Mutations in a minibinder against a Chryseobacterium DUF4352 protein

The starting design is a helical minibinder of 72 residues that lies across the strands of its target, a DUF4352 domain-containing protein from Chryseobacterium. All structures and binding changes here come from a computer's prediction of each variant's interface, not from measurement.

Target sequence: MKNILLAISLIGILSSCKDNDTDSPTLPQATQTGANTGGAIVNGKIWVSKTEQSTVAALGNNTTYELVNNEYSLKIHLRNADNPSGNTIQILLVSHQDFGIGDYPLSENDQGLYYNSSKIYSTNHENMGTLTITKFDKANQIISGTFSFKAQYYYDGDTVTITDGRFDRKYQ

Starting design: MDEYEKELDQIMFKVLDSNYNARIIKRFKKAAFLIAKHEIPSMSADEILEAVENGADIEVTDDGELKIVYPD

Computed backbone of the complex, before any changes:
Amino acid sequence: MKNILLAISLIGILSSCKDNDTDSPTLPQATQTGANTGGAIVNGKIWVSKTEQSTVAALGNNTTYELVNNEYSLKIHLRNADNPSGNTIQILLVSHQDFGIGDYPLSENDQGLYYNSSKIYSTNHENMGTLTITKFDKANQIISGTFSFKAQYYYDGDTVTITDGRFDRKYQ
Amino acid sequence: MDEYEKELDQIMFKVLDSNYNARIIKRFKKAAFLIAKHEIPSMSADEILEAVENGADIEVTDDGELKIVYPD
């Protein structure tokens, strides 16, 4: 009864001075410098990508762009292995035309995904979205943009809503 | 079917969480989805992935079977 008041008063005084104790994540700024940042609001909660270890540590960055057999292939890959609800936001596009600044629908063919080892959510004909590329600098291998989409886990119909998405990546 | 679908999802996660480009991932994912949606008598996931890695595209025939198509 009386011991709680003593402990609380000491903690309250010290907490205002510690910058390192802020546990709330913040969305990264929507920069266009190749900062290797990304984030979104996932079901109303902030999700921030990290440049932490993957199972393929040499990659560091699985965001890729290439041309093979007259098909342009673009993968945006944002990872946070510490997030229990979803490790990865991924966007996959393939086109016979090169990509550039503009809007790209995400649906059944070109897709947005949100996944971990247990559930893979994908856009489809009924759950859709948009990727907006705001910078595509091929000389410096920088791609930046924004996104939003709704995605569905096929087997149970569960959905995830991703809003306020942004990225600024160096690509391979 | 549920056991096969579970195995296919586990391989799908590894394919997504890899260095594969979007072209390979989309073609493998298309095949996995068509197998799950249409209950096609299946190729193994490894056979599908090998075909796609070697440049195949995935189509469904008029009778609803999975067809692997190599461009010439």

On the binder's first helix, Met12, Phe13 and Leu16 cover a patch around target Tyr115 and Ile120. The following loop hydrogen-bonds through its backbone to target Lys75. On the second helix, Ala22, Ile25 and Lys26 gather around target Leu92, while Arg23 and Arg27 form salt bridges with target Glu71. Each candidate is built from, and compared with, the best design so far, called the incumbent.

Does D9P+I25A make this binder stickier to the target?

Prediction: No, far less sticky. Binder Pro9 only grazes the target, as Asp9 does, and Ala25 still meets target Leu92. However, binder Ala22 and Arg23 lose their backbone hydrogen bonds to target Ser73, and Arg27 loses its salt bridge. Proline may distort the first helix and alanine may underfill the space beside Leu92, but their effects cannot be separated.

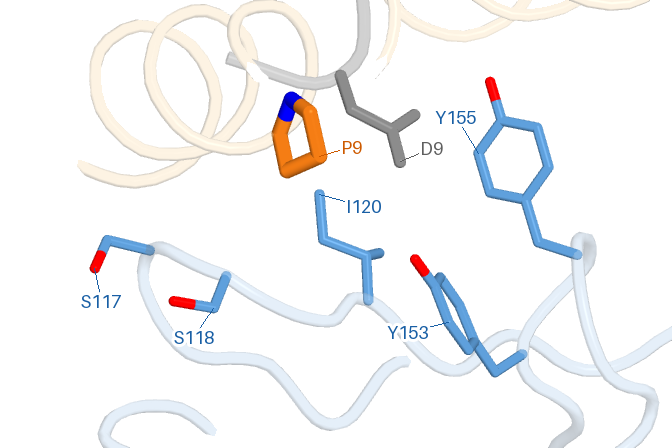
D9P near target Ser117, Ser118 and Ile120, with the old side chain in gray, the new one in orange and target residues in blue. In every panel, a dashed line is a polar contact in that particular model; the discussion ignores those that don't recur across predictions.

Is binding better after R23S, or not?

Prediction: Not better; about unchanged. Binder Ser23 replaces arginine's packing and salt bridge at target Glu71 with a hydrogen bond, and keeps the backbone bond to target Ser73. A small polar side chain seems sufficient here. The starting design remains the incumbent.

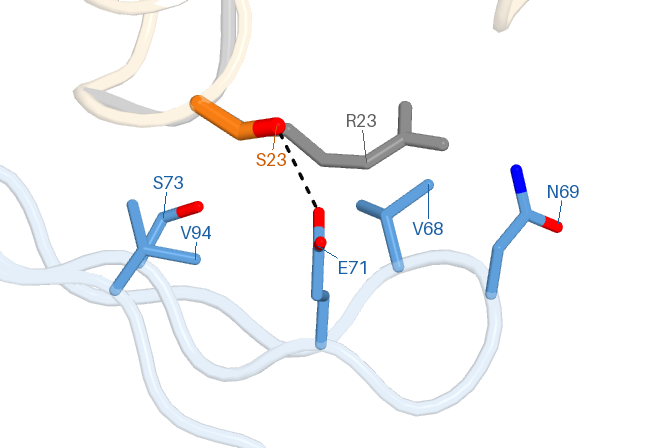
R23S beside target Glu71 and Ser73.

Would swapping the incumbent for the I25R+K29R candidate improve binding?

Prediction: No, a large setback. In the incumbent, Ile25 rests on target Leu92 and Lys29 skims target Gln111, Leu113 and Ser122. The candidate cannot be placed reliably on the target, so its contacts are unknown. A charged arginine plausibly suits the nonpolar Leu92 poorly, though neither mutation is tested alone.

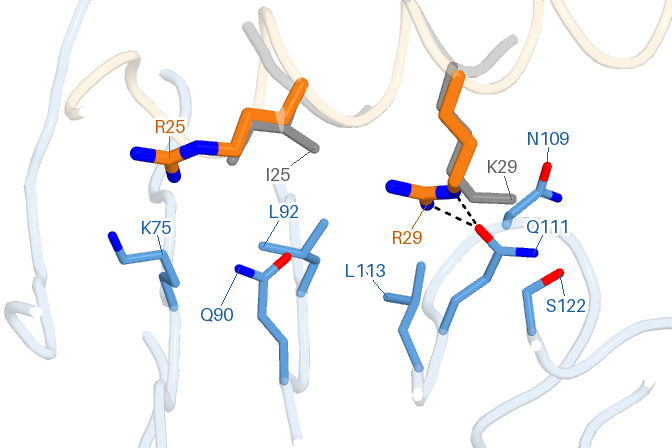
I25R+K29R with target Leu92, Gln111, Leu113 and Ser122.

Does N19K+Y20I make the binder stickier?

Prediction: No, less sticky. Binder Asn19 sits against target Leu59, whereas Lys19 only brushes that region. Binder Ile20 preserves Tyr20's backbone hydrogen bond to target Lys75. Looser loop packing may contribute, and a new hydrogen bond from binder Asp17 to target Tyr115 does not rescue the candidate.

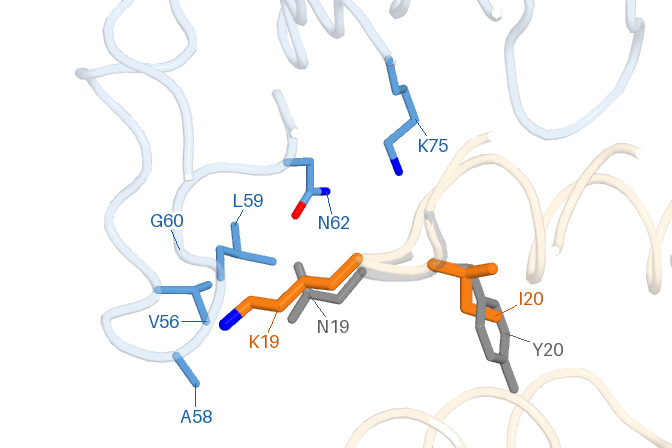
N19K+Y20I near target Leu59, Gly60 and Lys75.

Is binding better after N21R+I25L, or not?

Prediction: Not better; much the same. Binder Arg21 turns asparagine's hydrogen bond with target Glu66 into a salt bridge and also reaches target Thr64. Binder Leu25, similar to isoleucine in size and hydrophobicity, stays on target Leu92. Meanwhile, binder Arg23 loses its salt bridge and Lys26 leaves Leu92, so gains and losses may cancel.

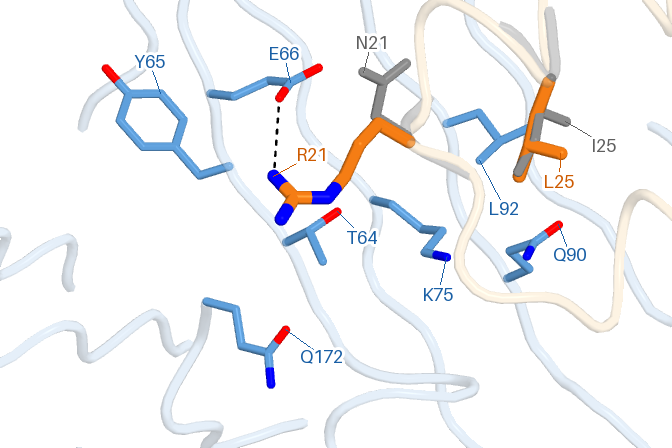
N21R+I25L with target Thr64, Glu66 and Leu92.

Would replacing the incumbent with I25H+R27N improve its hold on the target?

Prediction: No, a severe setback. Binder His25 still lies against target Leu92, but brings a polar ring to a nonpolar contact. Binder Asn27, short and uncharged, gives up the salt bridge to target Glu71 and finds no lasting partner. The backbone bonds to target Ser73 also disappear. Either mutation, or both, could be responsible.

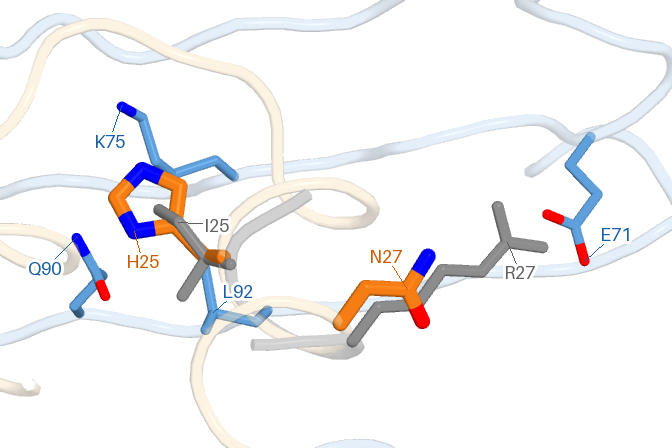
I25H+R27N with target Glu71 and Leu92.

Does K26L+K29L make this binder stickier to the target?

Prediction: No, about equally sticky. Binder Lys26 touches target Leu92 and Val94, hydrogen-bonds to the backbone of Asn109 and pairs with Asp110. Leu26 instead nestles against target Leu92, Leu93 and Gln111. Binder position 29 stays marginal as leucine, and Met12 slips off target Ile120. The exchange appears even overall, and neither mutation is kept from this candidate.

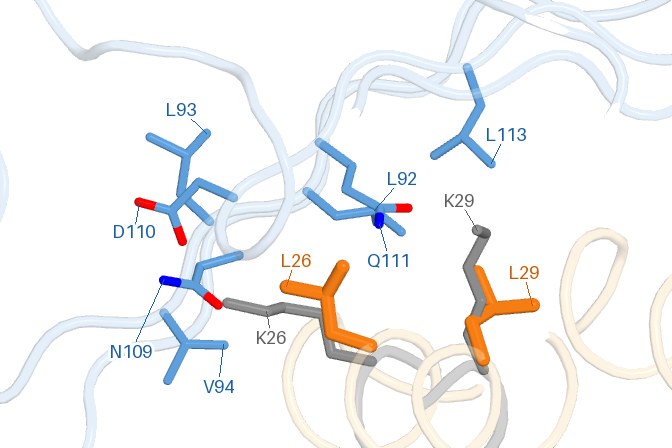
K26L+K29L near target Leu92, Leu93, Asp110 and Gln111.

Is binding better after N21F+R27K, or not?

Prediction: It is worse. Binder Phe21 lies against target Thr64 and Glu66 but cannot supply asparagine's hydrogen bond. Binder Lys27 keeps a positive charge yet fails to hold target Glu71, and binder Arg23 shifts its salt bridge to target Glu66. Leaving Glu71 without either partner is one plausible cost.

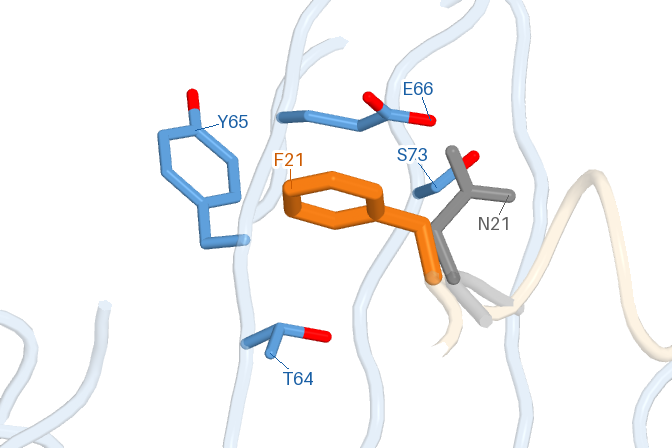
N21F beside target Thr64 and Glu66.

Would swapping the incumbent for the D9Q+K26L candidate improve binding?

Prediction: Yes, an improvement. Binder Leu26 gives up lysine's polar contacts and sits against target Leu92 and Gln111. Binder Gln9, like aspartate, only skims target Tyr153 and Tyr155. Nearby, binder Phe13 moves from target Asn116 toward Ser118 and Ile120, and binder Asp17 gains a hydrogen bond to target Tyr115. Since K26L brings no gain alongside K29L, removing the charge at position 9 may help, or K29L may mask a benefit of Leu26. This candidate becomes the incumbent, carrying both mutations forward.

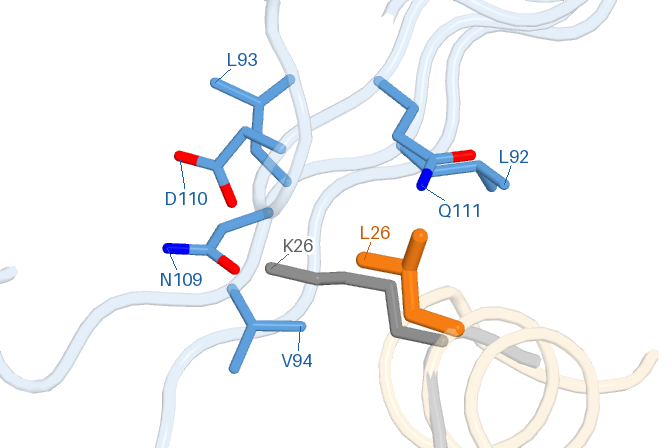
K26L among target Leu92, Val94, Asp110 and Gln111.

Does Y20W+A22Q make the new incumbent stickier?

Prediction: No, much less sticky. Binder Trp20 loses the backbone bond to target Lys75. Binder Gln22 keeps alanine's contacts with target Ser73 and Leu92, reaches Leu74 and Lys75, and hydrogen-bonds to Thr64. Yet binder Arg23 loses its backbone bond and Arg27 its salt bridge. The larger side chains may push this segment out of position despite the added contacts.

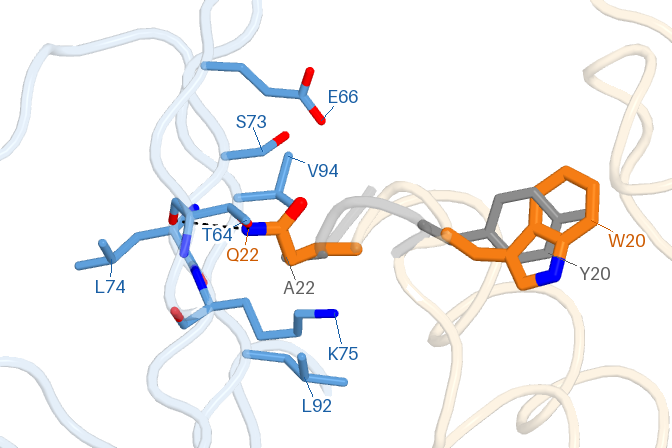
Y20W+A22Q with target Thr64, Ser73, Lys75 and Leu92.

Is binding better after F13Y, or not?

Prediction: Not better; essentially unchanged. Binder Phe13 contacts target Ser117, Ser118 and Ile120, while Tyr13 contacts target Tyr115, Asn116 and Ser117. The added hydroxyl makes no hydrogen bond to the target, and binder Asp17 loses its bond to Tyr115. Either ring seems acceptable, and Phe13 stays.

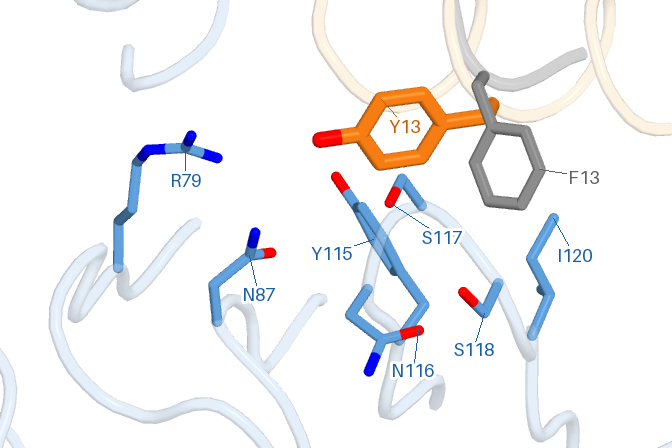
F13Y beside target Tyr115, Asn116 and Ser117.

Would trading the incumbent for N19M+N21Y improve its hold on the target?

Prediction: No, a setback. Binder Met19 gains a backbone bond to target Lys75 where Asn19 makes only glancing contact, but binder Ser18 loses its own. Binder Tyr21 rests on target Thr64 and Glu66 without asparagine's hydrogen bond. This echoes Phe21 and suggests that Glu66 prefers a well-placed polar partner, although both rings come with a second mutation.

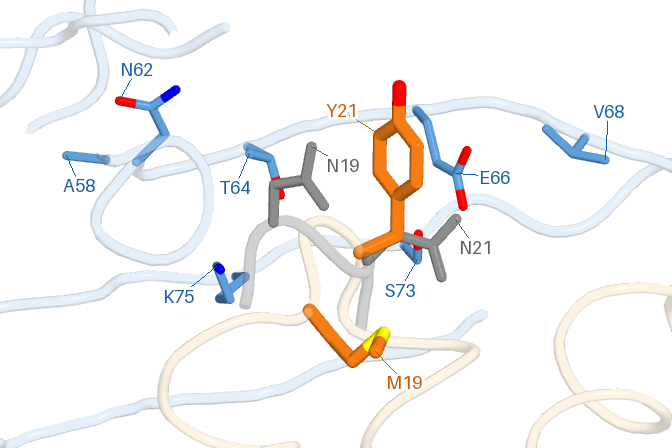
N19M+N21Y near target Thr64, Glu66 and Lys75.

Does I48A make this binder stickier to the target?

Prediction: Yes, stickier. Position 48 lies on the binder's third helix and has no sustained target contact as either residue. Elsewhere, binder Gln9 gains packing and a hydrogen bond with target Tyr153, and binder Glu5 meets target Tyr155, while binder Phe13 and Lys29 lose some packing. The same gains appear in candidates that fare worse, so the contacts do not explain the result. I48A joins the incumbent.

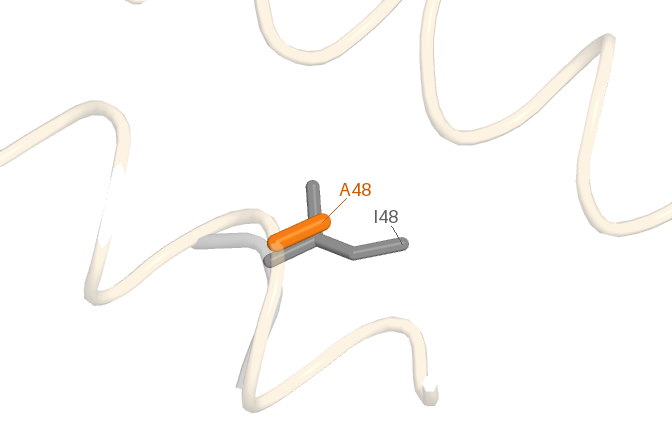
I48A, with no target residue near enough to be drawn.

Is binding better after A22I+I25W, or not?

Prediction: It is far worse. Binder Ile22 keeps target Leu92 but exchanges Ser73 for Val94. Binder Trp25 leaves Leu92 to lie on target Leu113 and hydrogen-bond to Gln111. Hydrogen bonds from binder Gln10, Tyr20 and Asn21 to the target vanish. Together, the bulkier residues probably overfill the space around Leu92 and displace the binder.

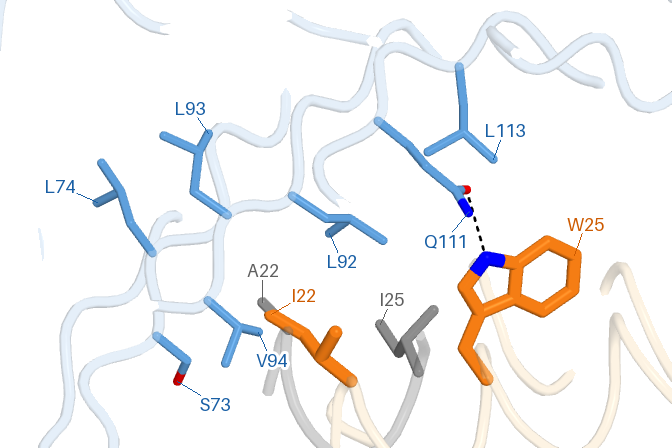
A22I+I25W among target Leu92, Val94, Gln111 and Leu113.

Would swapping the current incumbent for its R23S variant improve binding?

Prediction: No, a lateral change. As in the starting design, binder Ser23 substitutes a hydrogen bond for the salt bridge to target Glu71 and retains the backbone bond to target Ser73. The charge again seems dispensable, and the incumbent stays.

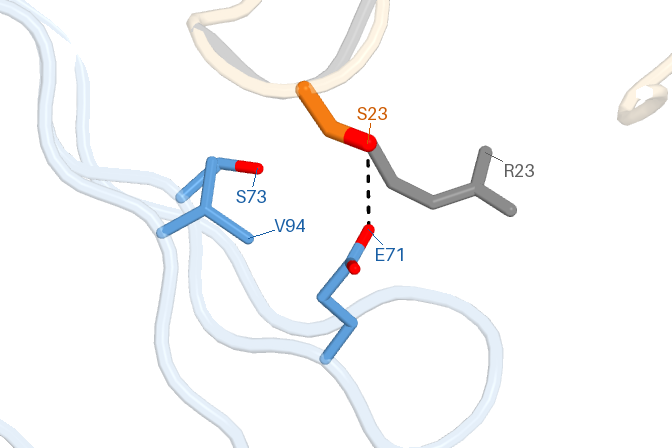
R23S with target Glu71, Ser73 and Val94.

The best design overall is D9Q+K26L+I48A, which is predicted to bind far better than the start, with a confidently modelled interface.

Final design: MDEYEKELQQIMFKVLDSNYNARIILRFKKAAFLIAKHEIPSMSADEALEAVENGADIEVTDDGELKIVYPD

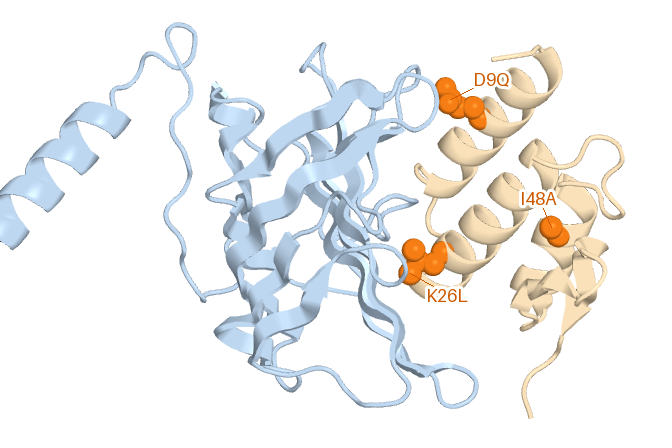
The final complex, with the target in pale blue, the binder in pale orange and the side chains of D9Q+K26L+I48A as orange spheres.

The predictions favor compact nonpolar side chains around target Leu92: alanine at binder position 22, isoleucine or leucine at 25, and leucine at 26, which gains in combination with a neutral Gln9 near target Tyr153. On the first helix, either phenylalanine or tyrosine serves at 13, while the unvaried Met12 and Leu16 cover target Ile120. Alanine is also favored at binder position 48, away from the interface, for reasons that remain unclear.

Among polar contacts, the predictions favor keeping the backbone bonds from binder positions 18 and 20 to target Lys75, and from 23 to target Ser73. Target Glu66 appears suited by asparagine or arginine at binder position 21, and target Glu71 by arginine at 27, with either arginine or serine at 23. The changes to avoid, all inferred from paired mutations, are proline at 9, the tested replacements at 19 and 20, aromatic rings at 21, extra bulk at 22, a tiny, polar or oversized residue at 25, and loss of Arg27.